# Mutating a minibinder against a Mesorhizobium multi-ubiquitin domain-containing protein

Target sequence: MSGKYEFRYGDTKVDSDQEFMTGAQIKAAIKTLVPAFDPSQDLVLEGRGNDADQVITDDQSVDLSHKHGGPKQFFSRPPTNFGGRA

Starting binder: SVEEDREAERRYRRLLARFIESLAEYRQMNRAGGGSNPEILRAIRSLEAQIELYRAKIEAVQRRIRAAQ

Predicted complex (target, then binder):
């Protein structure tokens, strides 16, 4: 069912009724639609124009409103910090 | 539509570029760490799989665009 807000994860459109979602909430919504989704990977928000990509932590709130440029684009990346141990 | 497919292709190419950049980073980390860390090796395999997937998506969308023109 379409919501008032949306984002993309890879090639998948995800609808939301919430303007603000935490990284944990975003991961949960993705998992519902993408069974192969691996929540242990970093969730990354694609930067627009010259803006850098952002790793979104589980407790970080993301504004899903379309202030500029349409729906936000997310993707996963393996963690960059392996804890410094083997 | 062709315009939807062109937008999808642009999106796939941006994602592909990011996976390729990440893969280069993890390969460098792997070399620096001696090549035996299973977490780094798993990350490399994951990125290689994503690259293959998005290259296939780009090829498929390009075929659709050509067939519609």

The site on this multi-ubiquitin domain-containing protein spanned strands and loops. Target Phe75, Pro78 and Phe82 offered nonpolar surface, while target Asp11, Glu46 and Asp53 supplied negative charge. The 69-residue binder met them with two helices.

All structures here were computed rather than measured, as was each verdict on whether binding rose, fell or held. Each mutant was made from, and compared with, the incumbent, meaning the best design so far.

## Arg11Trp and Ser22Trp

This mutant showed a large loss in predicted affinity. On helix 1, binder Arg11 had formed a salt bridge with target Asp11 and lain against target Arg8 and Gln73, while binder Ser22 had only grazed target Arg77. No reliable pose emerged with the two bulky indoles, so neither could be singled out.

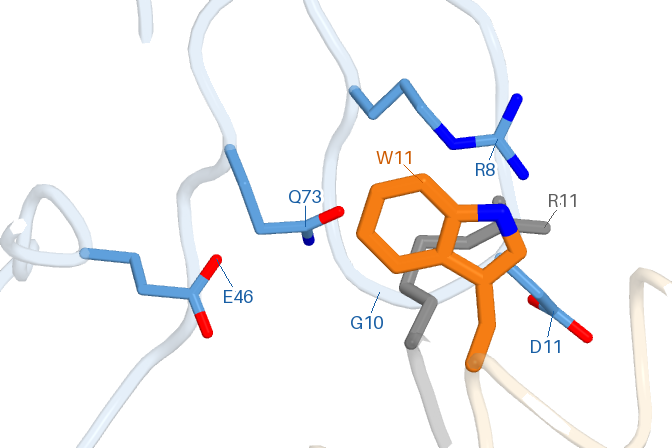
Arg11Trp near target Arg8, Asp11 and Gln73, with the old side chain gray, the new one orange and target residues blue. Each close-up shows one of several predicted models, with close polar atoms joined by dashes; only those that persist from model to model count as bonds in the text.

## Phe19Leu and Lys57Arg

Predicted affinity went sharply down. Binder Phe19 (helix 1) had rested on target Phe75, and binder Lys57 (helix 2) had paired with target Asp11. Although the swaps preserved hydrophobicity and charge, the mutant could not be placed with confidence, leaving the cause unresolved.

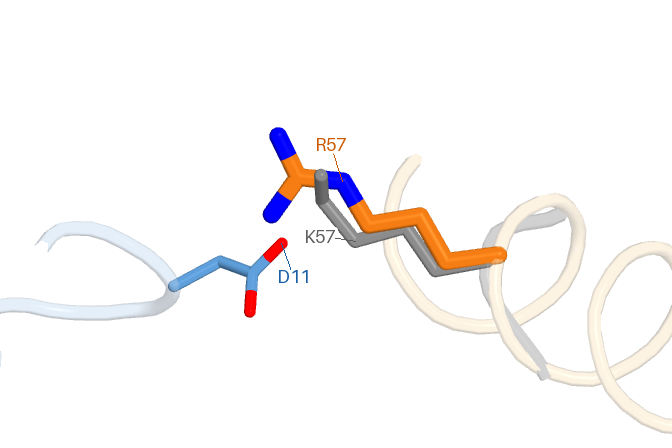
Lys57Arg beside target Asp11.

## Arg18Leu and Ser46Thr

This mutant was predicted to engage the target far less strongly than the incumbent. Binder Arg18 (helix 1) had bridged target Glu46 and Asp53 while leaning on target Phe75, and binder Ser46 (helix 2) had hydrogen-bonded to target Gln41. Leucine cannot pair with carboxylates, a plausible cost, but there was no trustworthy pose to inspect.

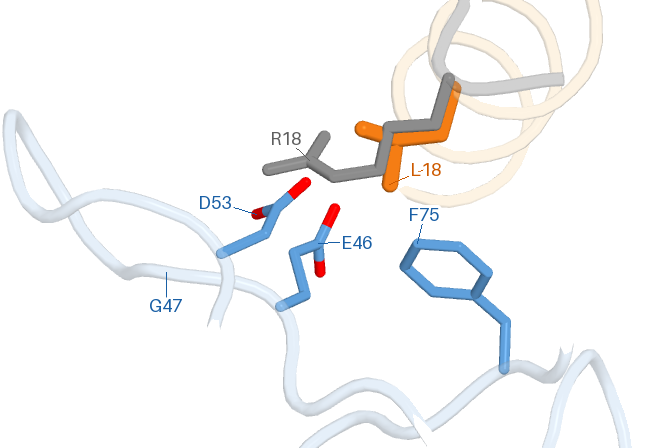
Arg18Leu among target Glu46, Asp53 and Phe75.

## Arg11Val and Ile40Tyr

In the modelled complex, this mutant bound less favorably. The short Val11 lost the salt bridge to target Asp11 and only brushed target Gly10 and Gln73. On helix 2, Tyr40 gave up isoleucine's packing against target Phe82, and binder Met29 lost that contact too. A new hydrogen bond from binder Tyr26 to the target Thr80 backbone apparently did not compensate.

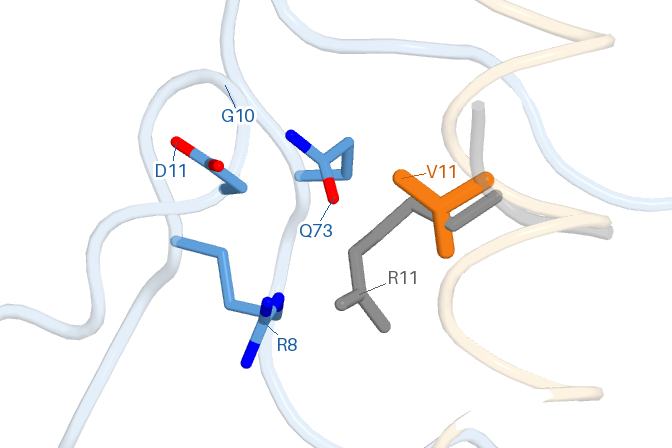
Arg11Val near target Arg8, Gly10, Asp11 and Gln73.

## Arg18Asn and Leu47Phe

The result was a large loss in computed affinity. Asn18 still touched target Phe75 but made neither salt bridge. On helix 2, Phe47 lost leucine's contact with target Pro78. The pose shifted, with binder Tyr26 leaving target Phe82 and binder Glu21 pairing with target Arg77, so the damage may have extended beyond the mutated sites.

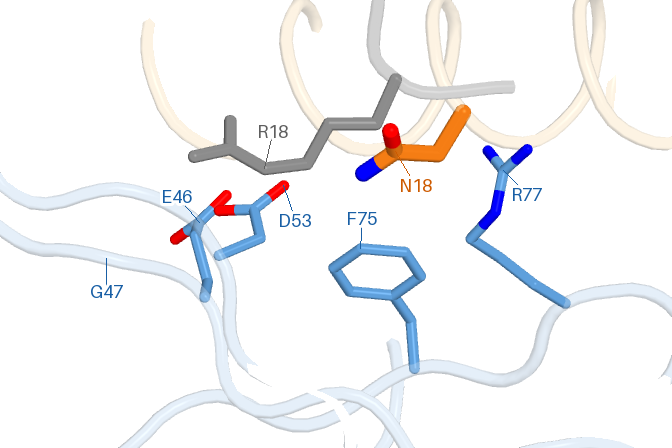
Arg18Asn with target Glu46, Asp53, Phe75 and Arg77.

## Arg14Asn and Arg18His

Predicted affinity dropped steeply. On helix 1, Asn14 lost a salt bridge to target Glu46. His18 stayed on target Phe75 and hydrogen-bonded to target Glu46, but reproduced neither of arginine's salt bridges. Removing both positive charges probably left this acidic patch poorly matched.

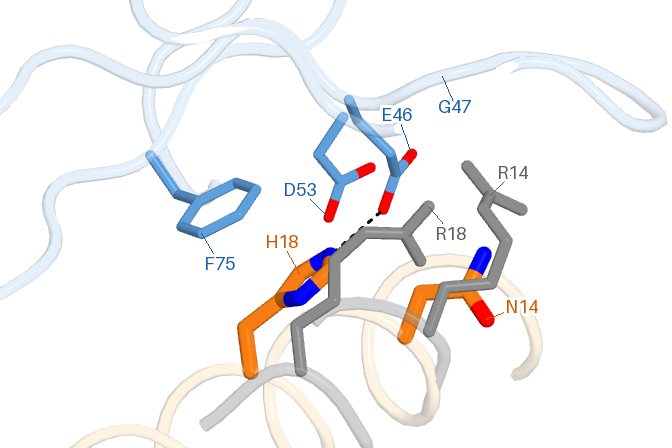
Arg18His and Arg14Asn near target Glu46, Asp53 and Phe75.

## Tyr12His and Lys57Met

This mutant was expected to hold the target less strongly than the incumbent. Both positions faced target Asp11. His12, on helix 1, kept tyrosine's packing but not its hydrogen bond, and neutral Met57 lost the salt bridge. The carboxylate thus lost polar partners on both helices at once.

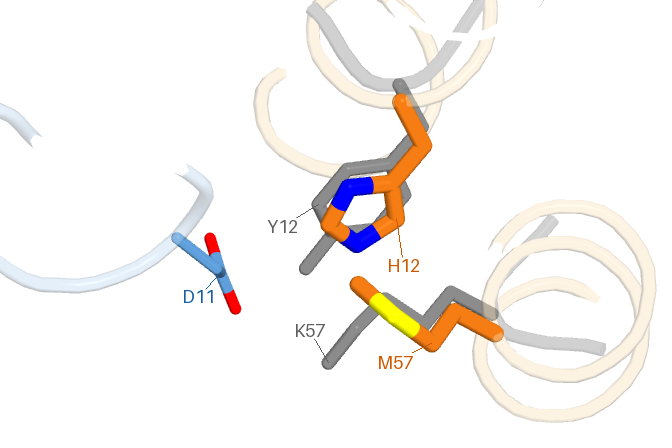
Tyr12His and Lys57Met around target Asp11.

## Ser22Tyr and Met29Ile

As modelled, this mutant bound more favorably and became the incumbent. Where serine had scarcely reached target Arg77, Tyr22 packed against target Phe75 and Arg77 and hydrogen-bonded to target Asp53. Binder Arg18 also gained a hydrogen bond to the target Gly47 backbone, though binder Tyr26 lost one to target Pro79.

Ile29, on helix 1, touched target Phe82 less than methionine had. That made tyrosine, with a ring for packing and a hydroxyl for the acid, the likelier contributor, although the two mutations were not separated.

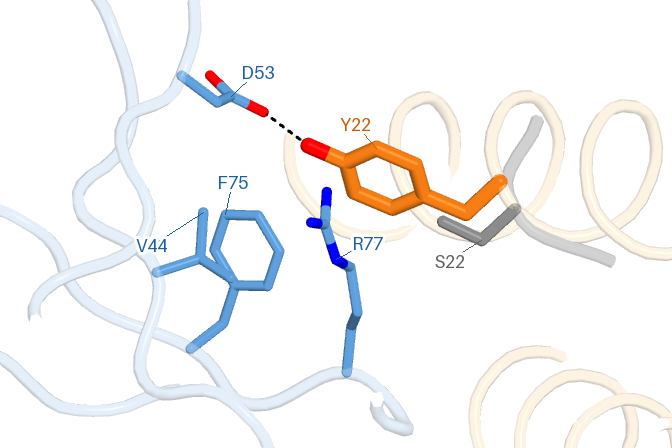
Ser22Tyr with target Val44, Asp53, Phe75 and Arg77.

## Tyr12His and Gly33Ala

This pair gave a gain in predicted affinity, and both mutations were carried forward. His12 again lay against target Asp11 without the hydrogen bond, and binder position 33 made no lasting target contact before or after. The contacts did not explain the gain. Alanine favors helices more than glycine does and may have steadied helix 1.

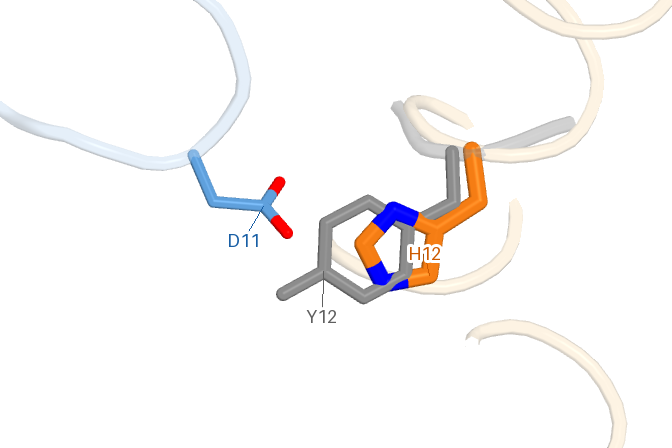
Tyr12His beside target Asp11.

## Arg18Tyr and Ile29Phe

Computed affinity fell a long way. Tyr18 contacted target Phe75 and Arg77 but lost the salt bridges and the bond to target Gly47. Phe29 packed against target Phe82, as Ile29 by then did, and added target Arg85. The pose moved, and binder Tyr22 lost its bond to target Asp53. Extra aromatic contact seemed a poor exchange for that polar network.

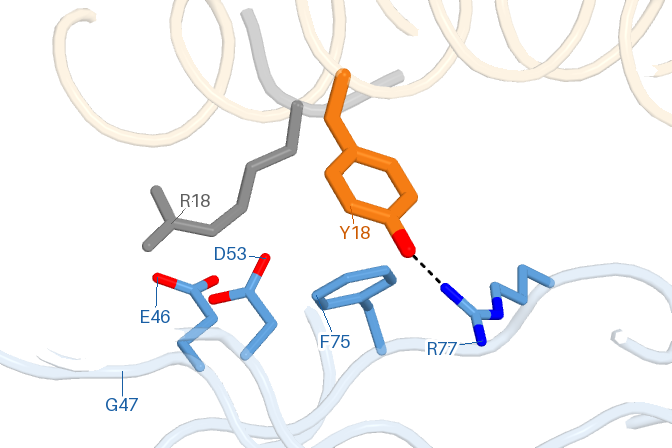
Arg18Tyr among target Glu46, Gly47, Asp53, Phe75 and Arg77.

## Arg11Phe and Leu15Ile

This mutant was predicted to engage the target much more weakly than the incumbent. Phe11 lay on target Gly10 and Gln73 but could not pair with target Asp11. On helix 1, binder Leu15 had spanned target Gly10, Gln73 and Phe75, whereas Ile15 kept only the last. Isoleucine branches closer to the backbone, which may have fitted this surface less well.

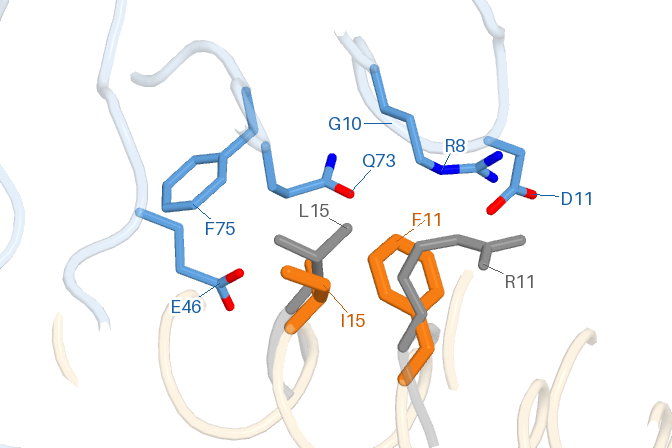
Arg11Phe and Leu15Ile near target Gly10, Asp11, Gln73 and Phe75.

## Tyr22Ser and Lys57Gln

In the computed complex, binding was far less favorable. Returning to Ser22 removed the packing against target Phe75 and Arg77 and the hydrogen bond to target Asp53. Gln57 lost the salt bridge to target Asp11 and found no stable replacement. Either loss could have mattered.

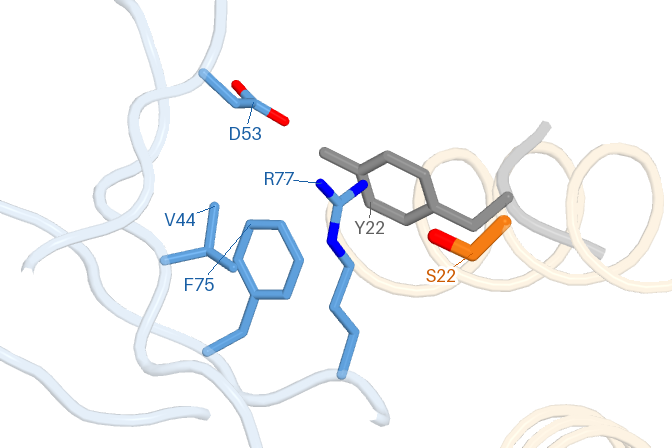
Tyr22Ser with target Val44, Asp53, Phe75 and Arg77.

## Arg14Asn and Ile51Val

The prediction was a gain in affinity, and this mutant became the incumbent. Asn14 gave up the salt bridge to target Glu46, while binder position 51, on helix 2, had no persistent target contact as either residue. The contacts offered no reason for the gain. They did suggest that binder Arg14 was dispensable while Arg18 remained, pointing to Arg18His as the likelier problem in the earlier pairing.

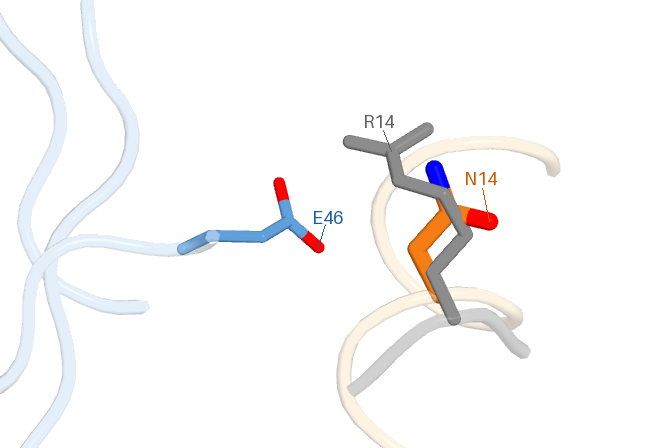
Arg14Asn beside target Glu46.

## Arg11Ala and Phe19Tyr

Predicted affinity went down. In this incumbent, binder Arg11 no longer bridged to target Asp11 but still lay against target Arg8 despite their like charges. Ala11 lost that packing. Tyr19 stayed on target Phe75 and added a hydrogen bond to the target Ser76 backbone, a reminder that an extra bond need not improve a design.

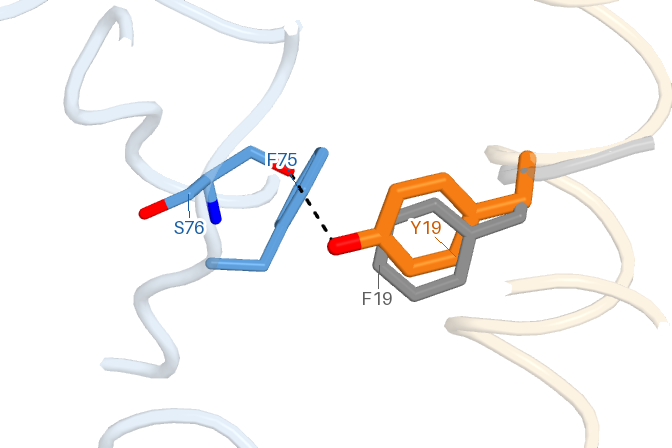
Phe19Tyr near target Phe75 and Ser76.

## His12Tyr and Arg31Ala

This mutant was expected to engage the target about as strongly as the incumbent, which stayed in place. Tyr12 restored the hydrogen bond to target Asp11, and binder position 31, on helix 1, made no consistent contact either way. Unless the two effects cancelled, that bond was worth little.

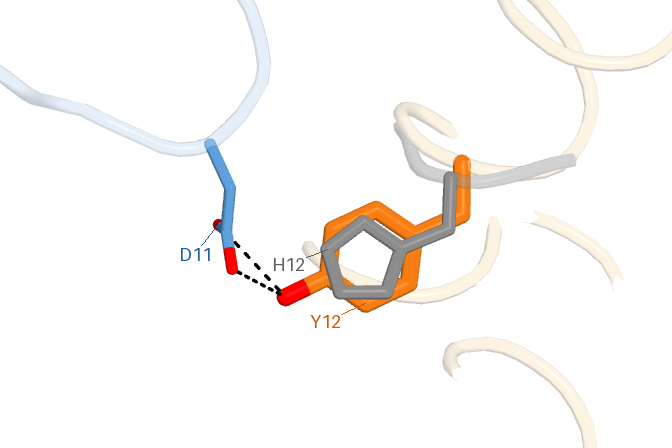
His12Tyr beside target Asp11.

## Arg18Asn and Tyr26Met

Modelled binding was much less favorable. Asn18 hydrogen-bonded to target Glu46 but lost the salt bridges and the bond to target Gly47. Binder Tyr26 (helix 1) had bonded to the target Pro78 backbone and covered target Pro78, Thr80 and Phe82, of which Met26 retained only the last. Binder Tyr22 also traded target Asp53 and Phe75 for target Pro78, so the disruption reached an unmutated neighbor.

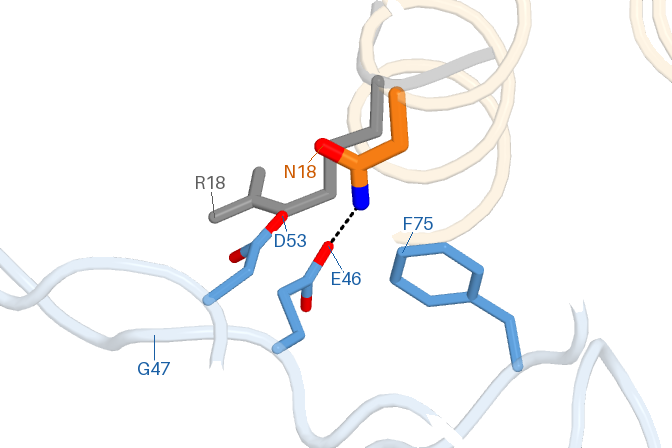
Arg18Asn among target Glu46, Gly47, Asp53 and Phe75.

## Leu15Ser and Glu39Leu

This pair brought a large loss in predicted affinity. Small, polar Ser15 kept none of leucine's packing against target Gly10, Gln73 and Phe75. Binder position 39, on helix 2, only skimmed target Phe82 before and after, making the missing Leu15 the more probable cause.

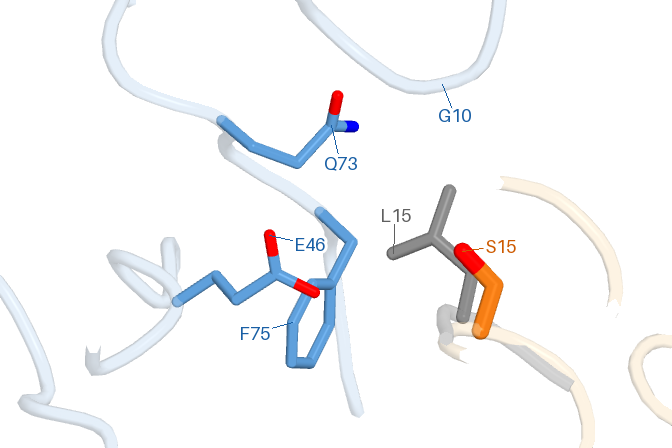
Leu15Ser near target Gly10, Gln73 and Phe75.

## The final design

The best design carried Tyr12His, Arg14Asn, Ser22Tyr, Met29Ile, Gly33Ala and Ile51Val. It was predicted to bind far better than the starting binder, with a confidently modelled interface.

Final sequence: SVEEDREAERRHRNLLARFIEYLAEYRQINRAAGGSNPEILRAIRSLEAQVELYRAKIEAVQRRIRAAQ

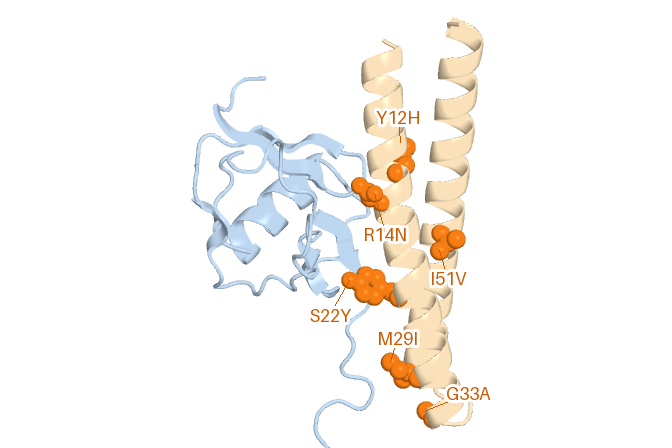
The final complex, with the target pale blue, the binder pale orange and side chains that differ from the start as orange spheres.

## What this target wants from a binder

The predictions favored an interface carried mainly by helix 1. Binder Leu15, Phe19 and Tyr22 gathered around target Phe75, with the tyrosine also bonding to target Asp53. Binder position 18 appeared to need arginine's reach and charge to join target Glu46 and Asp53: every mutant with leucine, asparagine, histidine or tyrosine there fared far worse, though each carried a second mutation.

Along the target loop from Pro78 to Phe82, the favored design used binder Tyr26 for packing and a backbone hydrogen bond, supported by aliphatic Ile29, Ile40, Ala43 and Leu47. It also kept binder Arg11 against target Arg8, and met target Asp11 with a positive Lys57, packing from His12 and a backbone hydrogen bond from Tyr54.

Binder positions 12 and 14 appeared more forgiving. The predictions argued against removing the positive side chains at binder positions 11, 18 and 57, shrinking or rebranching Leu15, giving up the rings at 19, 22 and 26, or putting aromatics at 40 and 47.